# Refining a nanobody against a Stage 0 sporulation protein A homolog

The target is a bacterial Stage 0 sporulation protein A homolog; the sequence shown may be only one domain of it. The binder is a nanobody.

Target sequence: MKNGPTSLIIIVEDSPEDFDTTLRAFKKAGMKNNILRFEMGDECLDYLMGRGEYEGKRNELPGLIMLDLNLPGTGGKDVLKIIKSDVNLKKIPVVVLTTSNDLRDIENCYQLGANSYIQKPVSFEGFTLAIKKLKEYWFEIAILPTQG
Starting nanobody sequence: DVQLVESGGGLVQPGGSLRLSCAASGRITSSDVLGWFRQAPGKEREFVVAIRRTAIRYDAVSLEGRFTISRDNAKNTVYLQINSLRPEDTAVYYCASENPYLPALSTYPEDYEYWGQGTLVTVSS

Predicted starting complex, target first:
């Protein structure tokens, strides 16, 4: 799959307020990608891996995953670990969002394979800038693995 | 038998708001994907937004933030709130149920099995 303006982005975020902020930042940054939002890590994994109610489906894989570490049910670090342990999914870039300022948590996410990290809270202007850099890096400049 | 009945369309001024409803009957539950599509005069039917449980698929149209989808499981009804209406939003809005044997939360109309009759939204110029 070619990472262009219409590539799918998955956002795993349980907060309606934080998700709305993300959508506004995407609009301000000129992102035109389709978005698939999950509130639950479990459903995101089921979608990506074809499990549960997604069994037997050939779901579109994303070009980027934005993952909040504070999720109900399966925690974000566990979601990250599962994604990066899967042969078919590990090449998908994952940007983690966290309120943690604990350097051990940040280091652990990078050791698990996170590609980038955004610490909350962040000003809307700062968040929009981060989104613009993600757009430039992952969708306009970088060559990412094709998805099968 | 699956039936999807849209309502809530009408004539509104630019900047106004409408809430569209899609009442589902038959075997449709919150585990099924329901999507909103629209067809402007002279154009192809285009995807707006889709929902399954709480998972929501957005595209460029719905990413503008003027469209909010929600589901009332007790009423087996999905809502589409449209704010800040513009003349280019004029279209017949369709509710559709995705074929459960194809890719989930698809943006392609051909992946949707059951369709409502549509509700007309007209935004005056």
């Amino acid at each position: 799959m070619k990472n262009g303006p219409t590539s799918l982005i998955i956002i795993v975020e349980d907060s309606p307020e934080d998700f709305d902020t993300t959508l506004r930042a995407f609009k301000k940054a000129g992102m035109k990608n389709n978005i698939l939002r999950f509130e639950m890590g479990d459903e995101c994994l089921d979608y990506l891996m074809g499990r549960g109610e997604y069994e037997g489906k050939r779901n579109e894989l994303p070009g980027l995953i934005m993952l909040d570490l504070n999720l109900p049910g399966t925690g974000g670090k566990d979601v990250l670990k599962i994604i990066k342990s899967d042969v078919n999914l590990k090449k998908i870039p994952v940007v983690v969002l966290t309120t943690s300022n604990d350097l051990r948590d940040i280091e652990n996410c990078y050791q698990l394979g996170a590609n980038s990290y955004i610490q909350k809270p962040v000003s809307f202007e700062g968040f929009t800038l981060a989104i613009k850099k993600l757009k430039e890096y992952w969708f306009e400049i970088a060559i990412l693995p094709t998805q099968g | 038998d699956v039936q999807l009945v849209e309502s809530g369309g009408g004539l509104v001024q630019p900047g106004g708001s409408l809430r569209l409803s899609c009442a589902a009957s038959g075997r449709i539950t919150s585990s099924d994907v329901l999507g909103w599509f629209r067809q402007a005069p002279g154009k192809e039917r285009e995807f707006v937004v889709a929902i399954r449980r709480t998972a929501i698929r957005y595209d460029a149209v719905s990413l503008e933030g003027r469209f909010t989808i929600s589901r009332d499981n007790a009423k087996n009804t999905v809502y589409l709130q449209i704010n800040s209406l513009r003349p280019e939003d004029t279209a017949v809005y369709y509710c559709a149920s995705e074929n459960p044997y194809l890719p989930a939360l698809s943006t392609y109309p051909e992946d949707y099995e059951y369709w409502g009759q549509g509700t007309l939204v007209t935004v005056s110029s």

Residues are numbered sequentially along each chain as shown, not by an antibody scheme. Both the structures and the verdicts on binding here were computed, and nothing was measured in a laboratory.

The site on the target had two characters. One was greasy: F19 and L23 on a helix, I35, L36 and F38 on a strand. The other was charged and polar: acidic E43 and E53, then Y54, K57, R58 and N59. The nanobody's second loop (CDR2) spanned both. Its R52 and R53 formed salt bridges with the target's E53, and R52 also paired with E43. A55 touched F38, Y58 lay against F19 and I35, and the backbones of I56 and Y58 hydrogen-bonded to those of R37 and I35. S31 in CDR1 hydrogen-bonded to E53, while CDR3 met K57, R58 and N59 largely through its backbone.

Each round tested one or more swaps on the parent sequence, meaning the best design so far. The chemistry given before each verdict is enough to attempt a guess.

## Round 1: I56L + R57L + L102G

Three binder positions changed together. I56 shared a backbone hydrogen bond with the target's R37. R57 lay on L8 and L36, hydrogen-bonded to N34 and formed a salt bridge with E60. L102, in CDR3, hydrogen-bonded to K57 through its backbone.

Against the parent sequence, I56L + R57L + L102G likely won on predicted binding, and by a wide margin. It became the new parent. L56 kept the backbone bond to R37, L57 touched only L36, and G102 merely brushed K57. The gain came despite lost polar contacts, perhaps because an uncharged leucine suits greasy L36 better than arginine does. The three swaps were not separated.

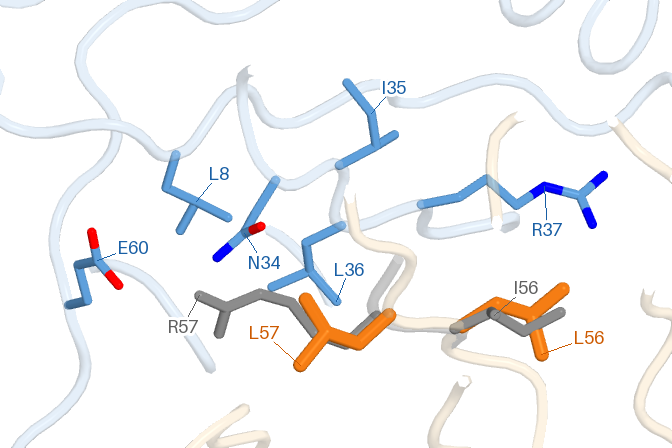
Close-up of R57L and I56L near the target's L8, L36, R37 and E60, with old side chains gray, new ones orange and target residues blue. These views use one predicted model apiece and draw its polar contacts as dashes; some don't hold up in repeat predictions, and the text doesn't count them.

## Round 2: R52Y + A55Y

R52 formed a salt bridge with the target's E53, hydrogen-bonded to that residue's backbone and lay against Y54. Its neighbor A55 touched F38. Both became tyrosine.

R52Y + A55Y probably impaired binding severely, according to the prediction, and the parent stayed in place. The model settled on no reliable placement for the variant, so there were no new contacts to interpret. One plausible factor is the loss of arginine's positive charge beside acidic E53.

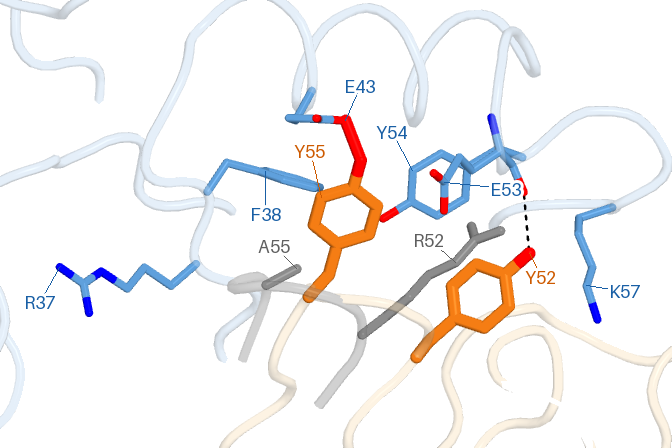
Close-up of R52Y and A55Y, with the target's F38, E43, E53 and Y54 among the residues drawn.

## Round 3: Y58I + G102Y

Y58 lay against the target's F19 and L23 and shared a backbone hydrogen bond with I35. G102 only grazed K57. The swaps removed an aromatic ring from one position and added one at the other.

The variant's predicted binding to the target underperformed the parent sequence, which was kept. I58 held on to F19, L23 and the backbone bond, and Y102 gained contact with K57, but the binder's A104 lost Y54. The contacts alone do not settle the matter; isoleucine's lack of an aromatic ring to set against F19 may have contributed.

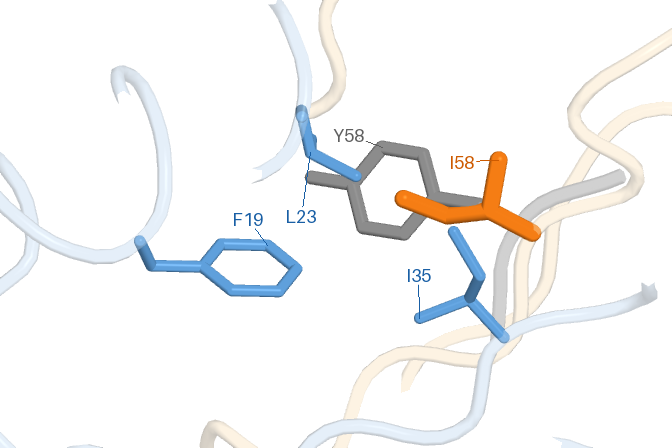
Close-up of Y58I, with the target's F19, L23 and I35.

## Round 4: S31T + L57I

S31 hydrogen-bonded to the target's E53, and L57 rested on L36. Both swaps were conservative: threonine is a slightly larger alcohol, and isoleucine is a rearranged leucine.

The predicted outcome of S31T + L57I was a destabilized complex with the target, and the parent stayed. T31 still touched E53 but no longer hydrogen-bonded to it, while I57 kept L36. The lost polar contact may explain part of the decline, though an effect from I57 cannot be excluded.

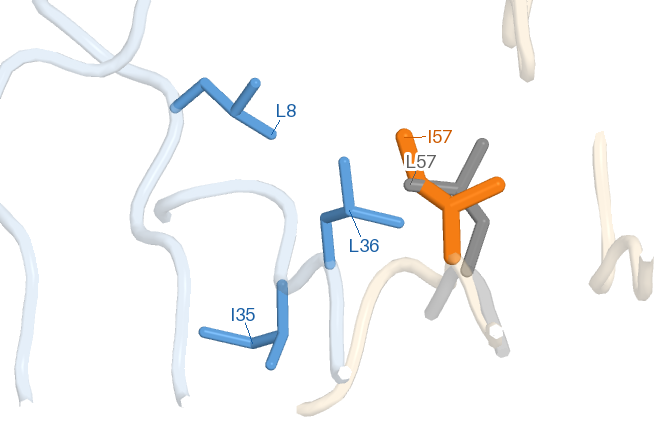
Close-up of L57I, with the target's L8, I35 and L36.

## Round 5: A55V + L56T + L57P

Three adjacent CDR2 residues changed. A55 touched the target's F38, L56 shared a backbone hydrogen bond with R37, and L57 lay on L36.

Against the parent sequence, A55V + L56T + L57P likely lost on predicted binding, and heavily. The parent was retained. No trustworthy placement emerged, so the contacts cannot explain the result. Proline, which lacks a backbone N–H and is conformationally restricted, is a reasonable suspect in a stretch that relied on backbone bonding, but the round did not isolate it.

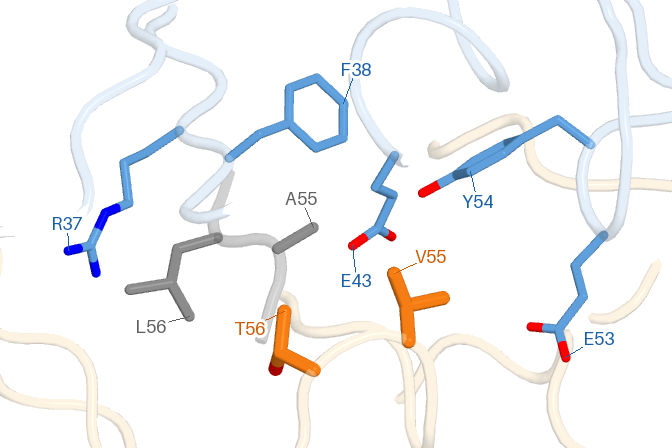
Close-up of A55V and L56T laid onto the earlier design's pose, with the target's R37, F38, E43, E53 and Y54.

## Round 6: S31K + A104E

S31 again offered its hydrogen bond to the target's E53. A104 lay against Y54 and K57, and its backbone hydrogen-bonded to N59. The swaps introduced a positive charge near E53 and a negative one near K57.

S31K + A104E probably impaired binding, the prediction said, so the parent was unchanged. E104 did form a salt bridge with K57, but its backbone bond to N59 disappeared. K31 touched E53 without the earlier hydrogen bond. The new charge pairing apparently did not make up for those losses.

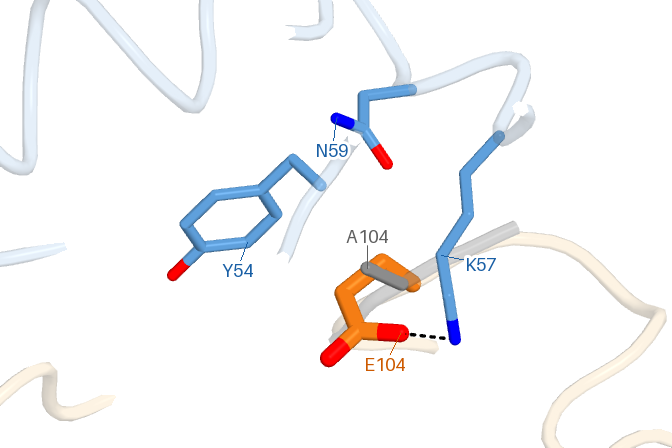
Close-up of A104E, with the target's Y54, K57 and N59.

## Round 7: L56I + N99G

L56 shared its backbone hydrogen bond with the target's R37, and N99 only brushed K57. L56I restored the residue the starting design had carried there, while N99G removed a side chain from CDR3.

The variant's predicted binding to the target outperformed the parent sequence, and it became the new parent. I56 kept the bond to R37, and G99 gained a backbone hydrogen bond to K57. That added bond may have helped, but the two swaps were tested only as a pair.

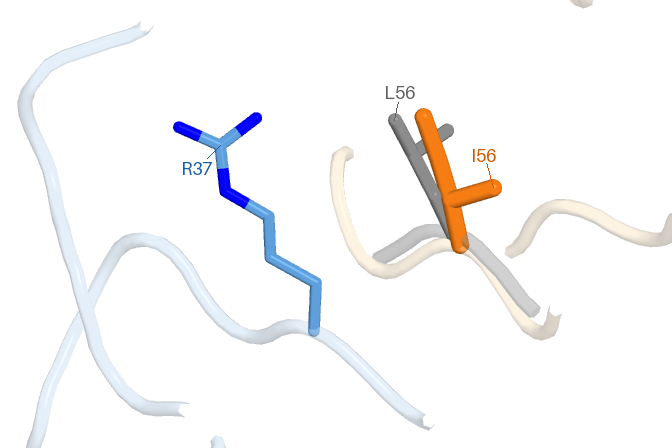
Close-up of L56I, with the target's R37.

## Round 8: A55V + I56L + Y101K

A55 touched the target's F38, I56 held the backbone bond to R37, and Y101 had no steady contact with the target. The swaps enlarged position 55, returned leucine to position 56 and put a positive charge at position 101.

The predicted outcome of A55V + I56L + Y101K was a destabilized complex with the target, and the parent remained. V55 reached L36, F38 and E43, and L56 kept its backbone bond. Elsewhere, S31 lost its touch on E53, R52 its bond to the E53 backbone and L63 its contact with L23. Those losses may have outweighed valine's extra greasy contact.

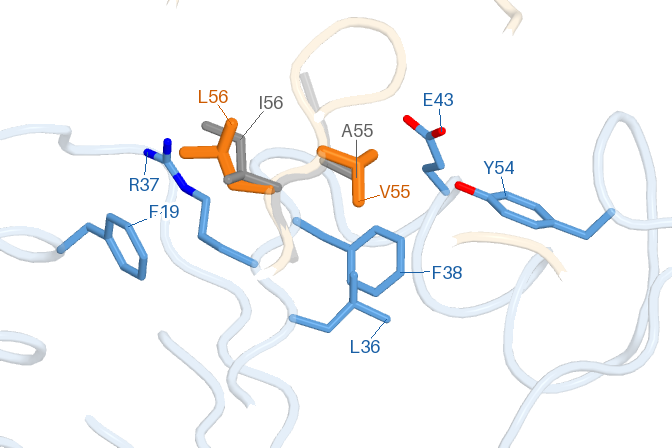
Close-up of A55V and I56L, with the target's L36, R37, F38 and E43 among the residues drawn.

## Round 9: A55V + Y101K

This round repeated two of those swaps and left I56 alone. As before, A55 touched the target's F38 and Y101 touched nothing steadily.

Against the parent sequence, A55V + Y101K likely tied on predicted binding, so the parent was kept. V55 lay on L36 and F38, K101 found no steady partner, and the same contacts were lost elsewhere. The comparison with Round 8 is instructive, because I56L was the only difference: in that setting, leucine at 56 counted against binding. The contacts do not show why.

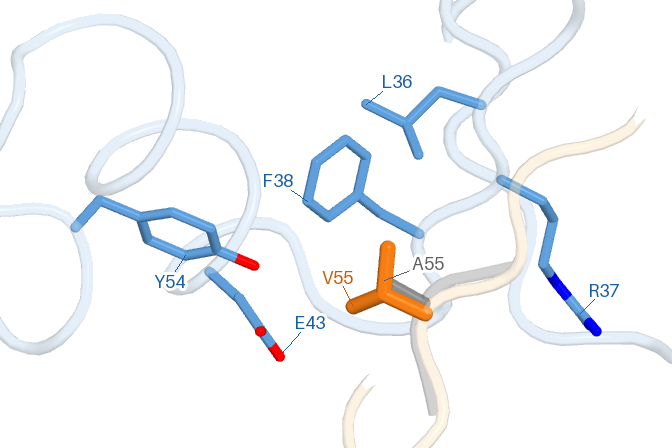
Close-up of A55V, with the target's L36, R37, F38, E43 and Y54.

## Round 10: A55L + L57I + G102W

A55 touched the target's F38, L57 lay on L36, and G102 grazed K57 and R58. Here, position 55 grew larger still, position 57 kept its greasy character, and glycine gave way to the bulkiest natural side chain.

A55L + L57I + G102W probably impaired binding severely, by prediction, and the parent stayed. The variant had no dependable placement. Too much bulk is a plausible cause, given the size of tryptophan, but the three swaps cannot be told apart.

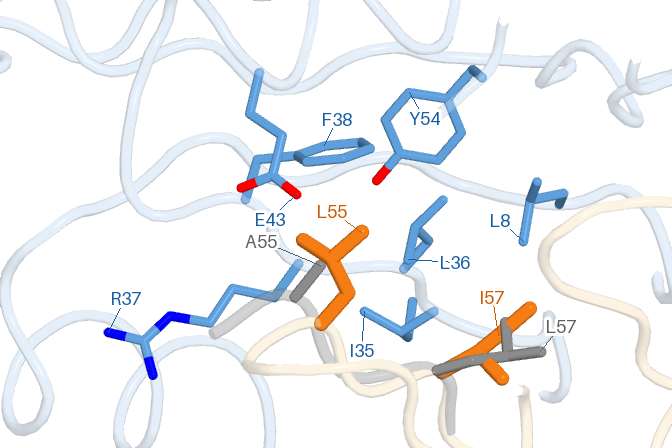
Close-up of A55L and L57I, with the target's L8, L36, F38 and E43 among the residues drawn.

## Round 11: Y58N + P103Q

Y58 lay against the target's F19, L23 and I35 and shared a backbone bond with I35. P103 brushed K57, R58 and N59. Both swaps introduced polar amide side chains.

The variant's predicted binding to the target underperformed the parent sequence, which was retained. Q103 hydrogen-bonded to E60, and the binder's E98 formed a salt bridge with K57. N58, however, kept only its backbone bond and lost all three greasy contacts. A small polar side chain probably suits that patch poorly, even when new polar contacts form elsewhere.

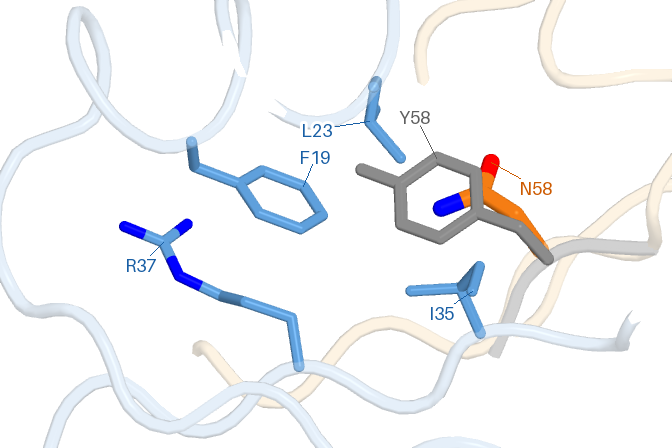
Close-up of Y58N, with the target's F19, L23, I35 and R37.

## Round 12: L57A + L105P

L57 and L105, from different loops, both lay against the target's L36. The swaps trimmed one and replaced the other with proline.

The predicted outcome of L57A + L105P was a badly destabilized complex with the target, and the parent held. No reliable placement was available. Both swaps reduced the greasy surface available to L36, which may be why the pair fared so poorly.

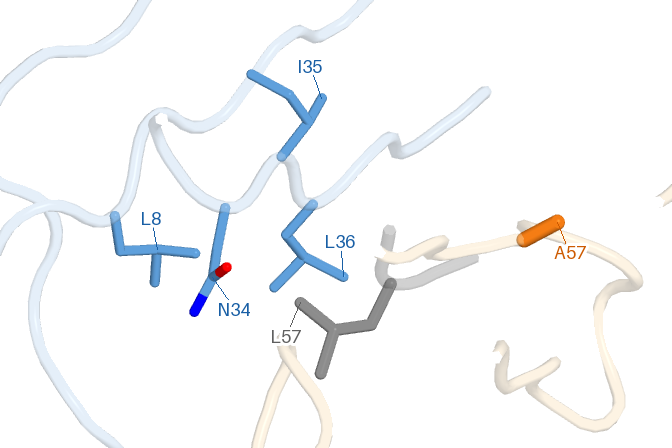
Close-up of L57A laid onto the earlier design's pose, with the target's L8, N34, I35 and L36.

## Round 13: A55V + I56T

A55 touched the target's F38, and I56 held the backbone bond to R37. Valine added bulk at the first position, and threonine added polarity at the second.

Against the parent sequence, A55V + I56T likely lost on predicted binding, and the parent was unchanged. V55 reached L36, F38 and E43, and T56 kept its backbone bond. S31 and R52 lost contacts with E53, however, and G99 lost its backbone bond to K57. Threonine's smaller greasy surface may have contributed.

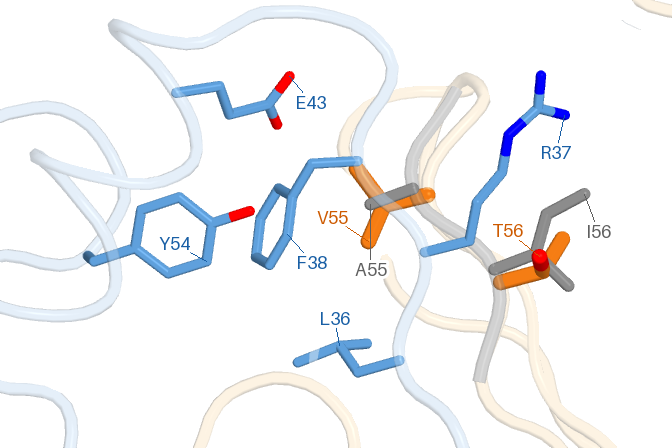
Close-up of A55V and I56T, with the target's L36, R37, F38, E43 and Y54.

## Round 14: L57K + Y58D

L57 lay on the target's L36, while Y58 covered F19, L23 and I35 and shared a backbone bond with I35. The swaps placed a positive and a negative charge side by side.

L57K + Y58D probably impaired binding severely, the model predicted, and the parent stayed. The binder's K57 kept L36 and gained a salt bridge with E60, but D58 retained only the backbone bond. A negative charge is a likely mismatch for a greasy patch.

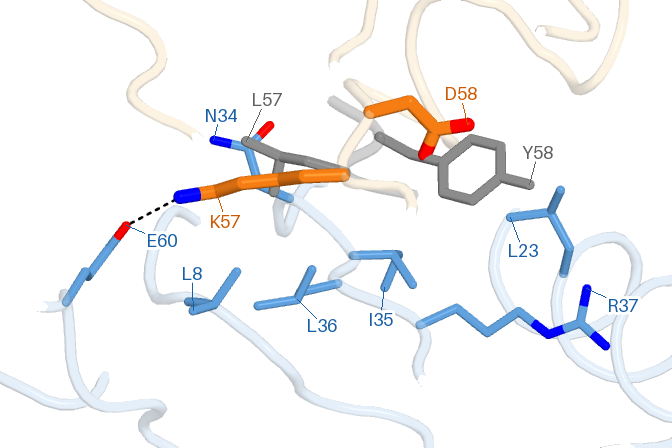
Close-up of Y58D and L57K, with the target's L23, I35, L36 and E60 among the residues drawn.

## Round 15: V33T + A55V

V33, in CDR1, had no steady contact with the target, and A55 touched F38. Threonine made the first position more polar, and valine returned to the second.

The variant's predicted binding to the target outperformed the parent sequence, and it was carried forward as the new parent. T33 still touched nothing steadily. V55 lay on L36, F38 and E43, R53 gained a salt bridge with E43, and E98 gained one with K57. Some contacts with E53 and E39 were lost. The extra greasy contact and charge pairing may account for the gain, but V33T's share is unknown.

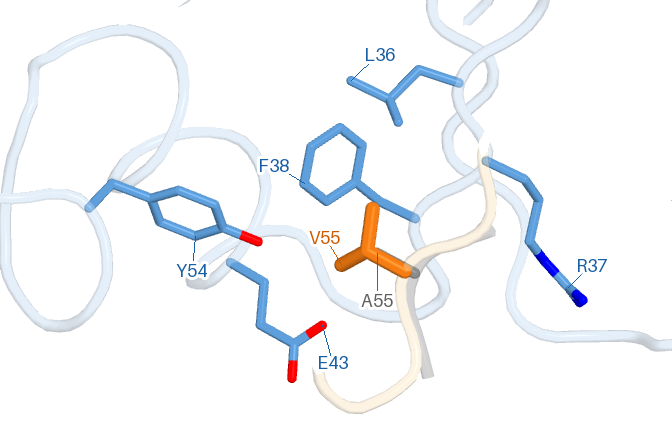
Close-up of A55V, with the target's L36, R37, F38, E43 and Y54.

## Round 16: R52L + P100F + P103T

R52 hydrogen-bonded to the backbone of the target's E53 and lay on Y54, though it also sat near like-charged K57. P100 bonded to K57 through its backbone, and P103 brushed R58 and N59.

The predicted outcome of R52L + P100F + P103T was a badly destabilized complex with the target, and the parent remained. L52 touched E53 without a hydrogen bond, F100 had no steady contact, and T103 only brushed R58. The backbone bonds from G99 to K57 and from A104 to N59 also vanished. The lost polar contacts probably mattered, whichever swap caused them.

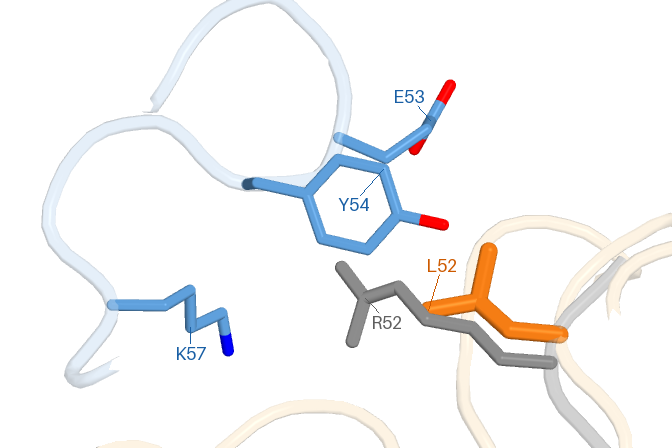
Close-up of R52L, with the target's E53, Y54 and K57.

## Round 17: R52L + R53I

R52 had the same contacts as in the previous round. Beside it, R53 formed salt bridges with the target's E43 and E53. Both arginines became greasy residues.

Against the parent sequence, R52L + R53I likely lost on predicted binding, again by a wide margin, and the parent was kept. L52 still lay on Y54 and I53 on E53, but the salt bridges were gone. Removing two positive charges from an acidic area is the simplest explanation.

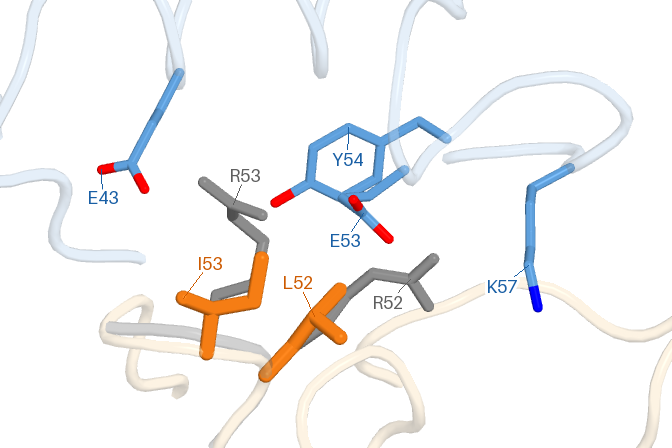
Close-up of R52L and R53I, with the target's E43, E53, Y54 and K57.

## Round 18: R53K + L57R + Y58I

R53 paired with the target's E43 and E53, L57 lay on L36, and Y58 covered F19, L23 and I35. Lysine preserved the charge at 53, arginine returned to 57, and isoleucine was tried again at 58.

R53K + L57R + Y58I probably impaired binding, by prediction, and the parent stood. K53 kept E53 but lost E43, a pairing R52 picked up. R57 gained polar contacts with N34 and E60. I58 kept only its backbone bond, and losing the greasy contacts of Y58 may have outweighed those gains.

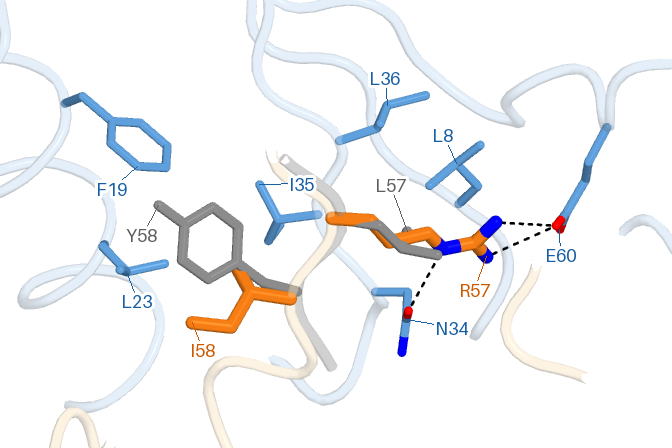
Close-up of L57R and Y58I, with the target's F19, L23, L36 and E60 among the residues drawn.

## The final design

The best design was the one from Round 15. It differs from the start by V33T, A55V, R57L, N99G and L102G, and it was predicted to bind far better.

Final nanobody sequence: DVQLVESGGGLVQPGGSLRLSCAASGRITSSDTLGWFRQAPGKEREFVVAIRRTVILYDAVSLEGRFTISRDNAKNTVYLQINSLRPEDTAVYYCASEGPYGPALSTYPEDYEYWGQGTLVTVSS

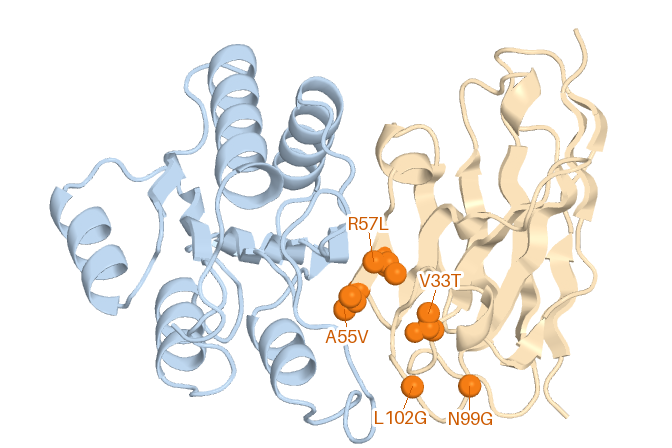
The whole final complex, with the target pale blue, the binder pale orange and the side chains that differ from the start shown as orange spheres.

## What this target wants from a binder

The predictions favor a CDR2 that is positively charged at one end and greasy at the other. At 52 and 53, arginines suit the target's acidic E43 and E53; every set of swaps that altered either one fared worse. At 57, leucine suits L36, and no replacement tried there did better, although none was tested alone. At 58, tyrosine covers F19, L23 and I35, and isoleucine, asparagine and aspartate all appeared in losing variants.

Position 55 favors modest size. Valine was in the final design but gave mixed results depending on its partners, while leucine and tyrosine appeared only in heavy losses. Isoleucine is the best-supported choice at 56, since one comparison isolated leucine as worse there. Serine at 31 is worth keeping for its hydrogen bond to E53.

In CDR3, the predictions favor small residues at 99, 102 and 104, where backbone contacts with K57, R58 and N59 do much of the work, and leucine at 105 against L36. The things to avoid are bulk at 102, charge or small polar groups at 58, and proline at 57 or 105. Most of these swaps were tested in combination, so they are best treated as well-founded starting guesses. A new polar contact, however appealing, did not reliably repay the loss of a greasy one.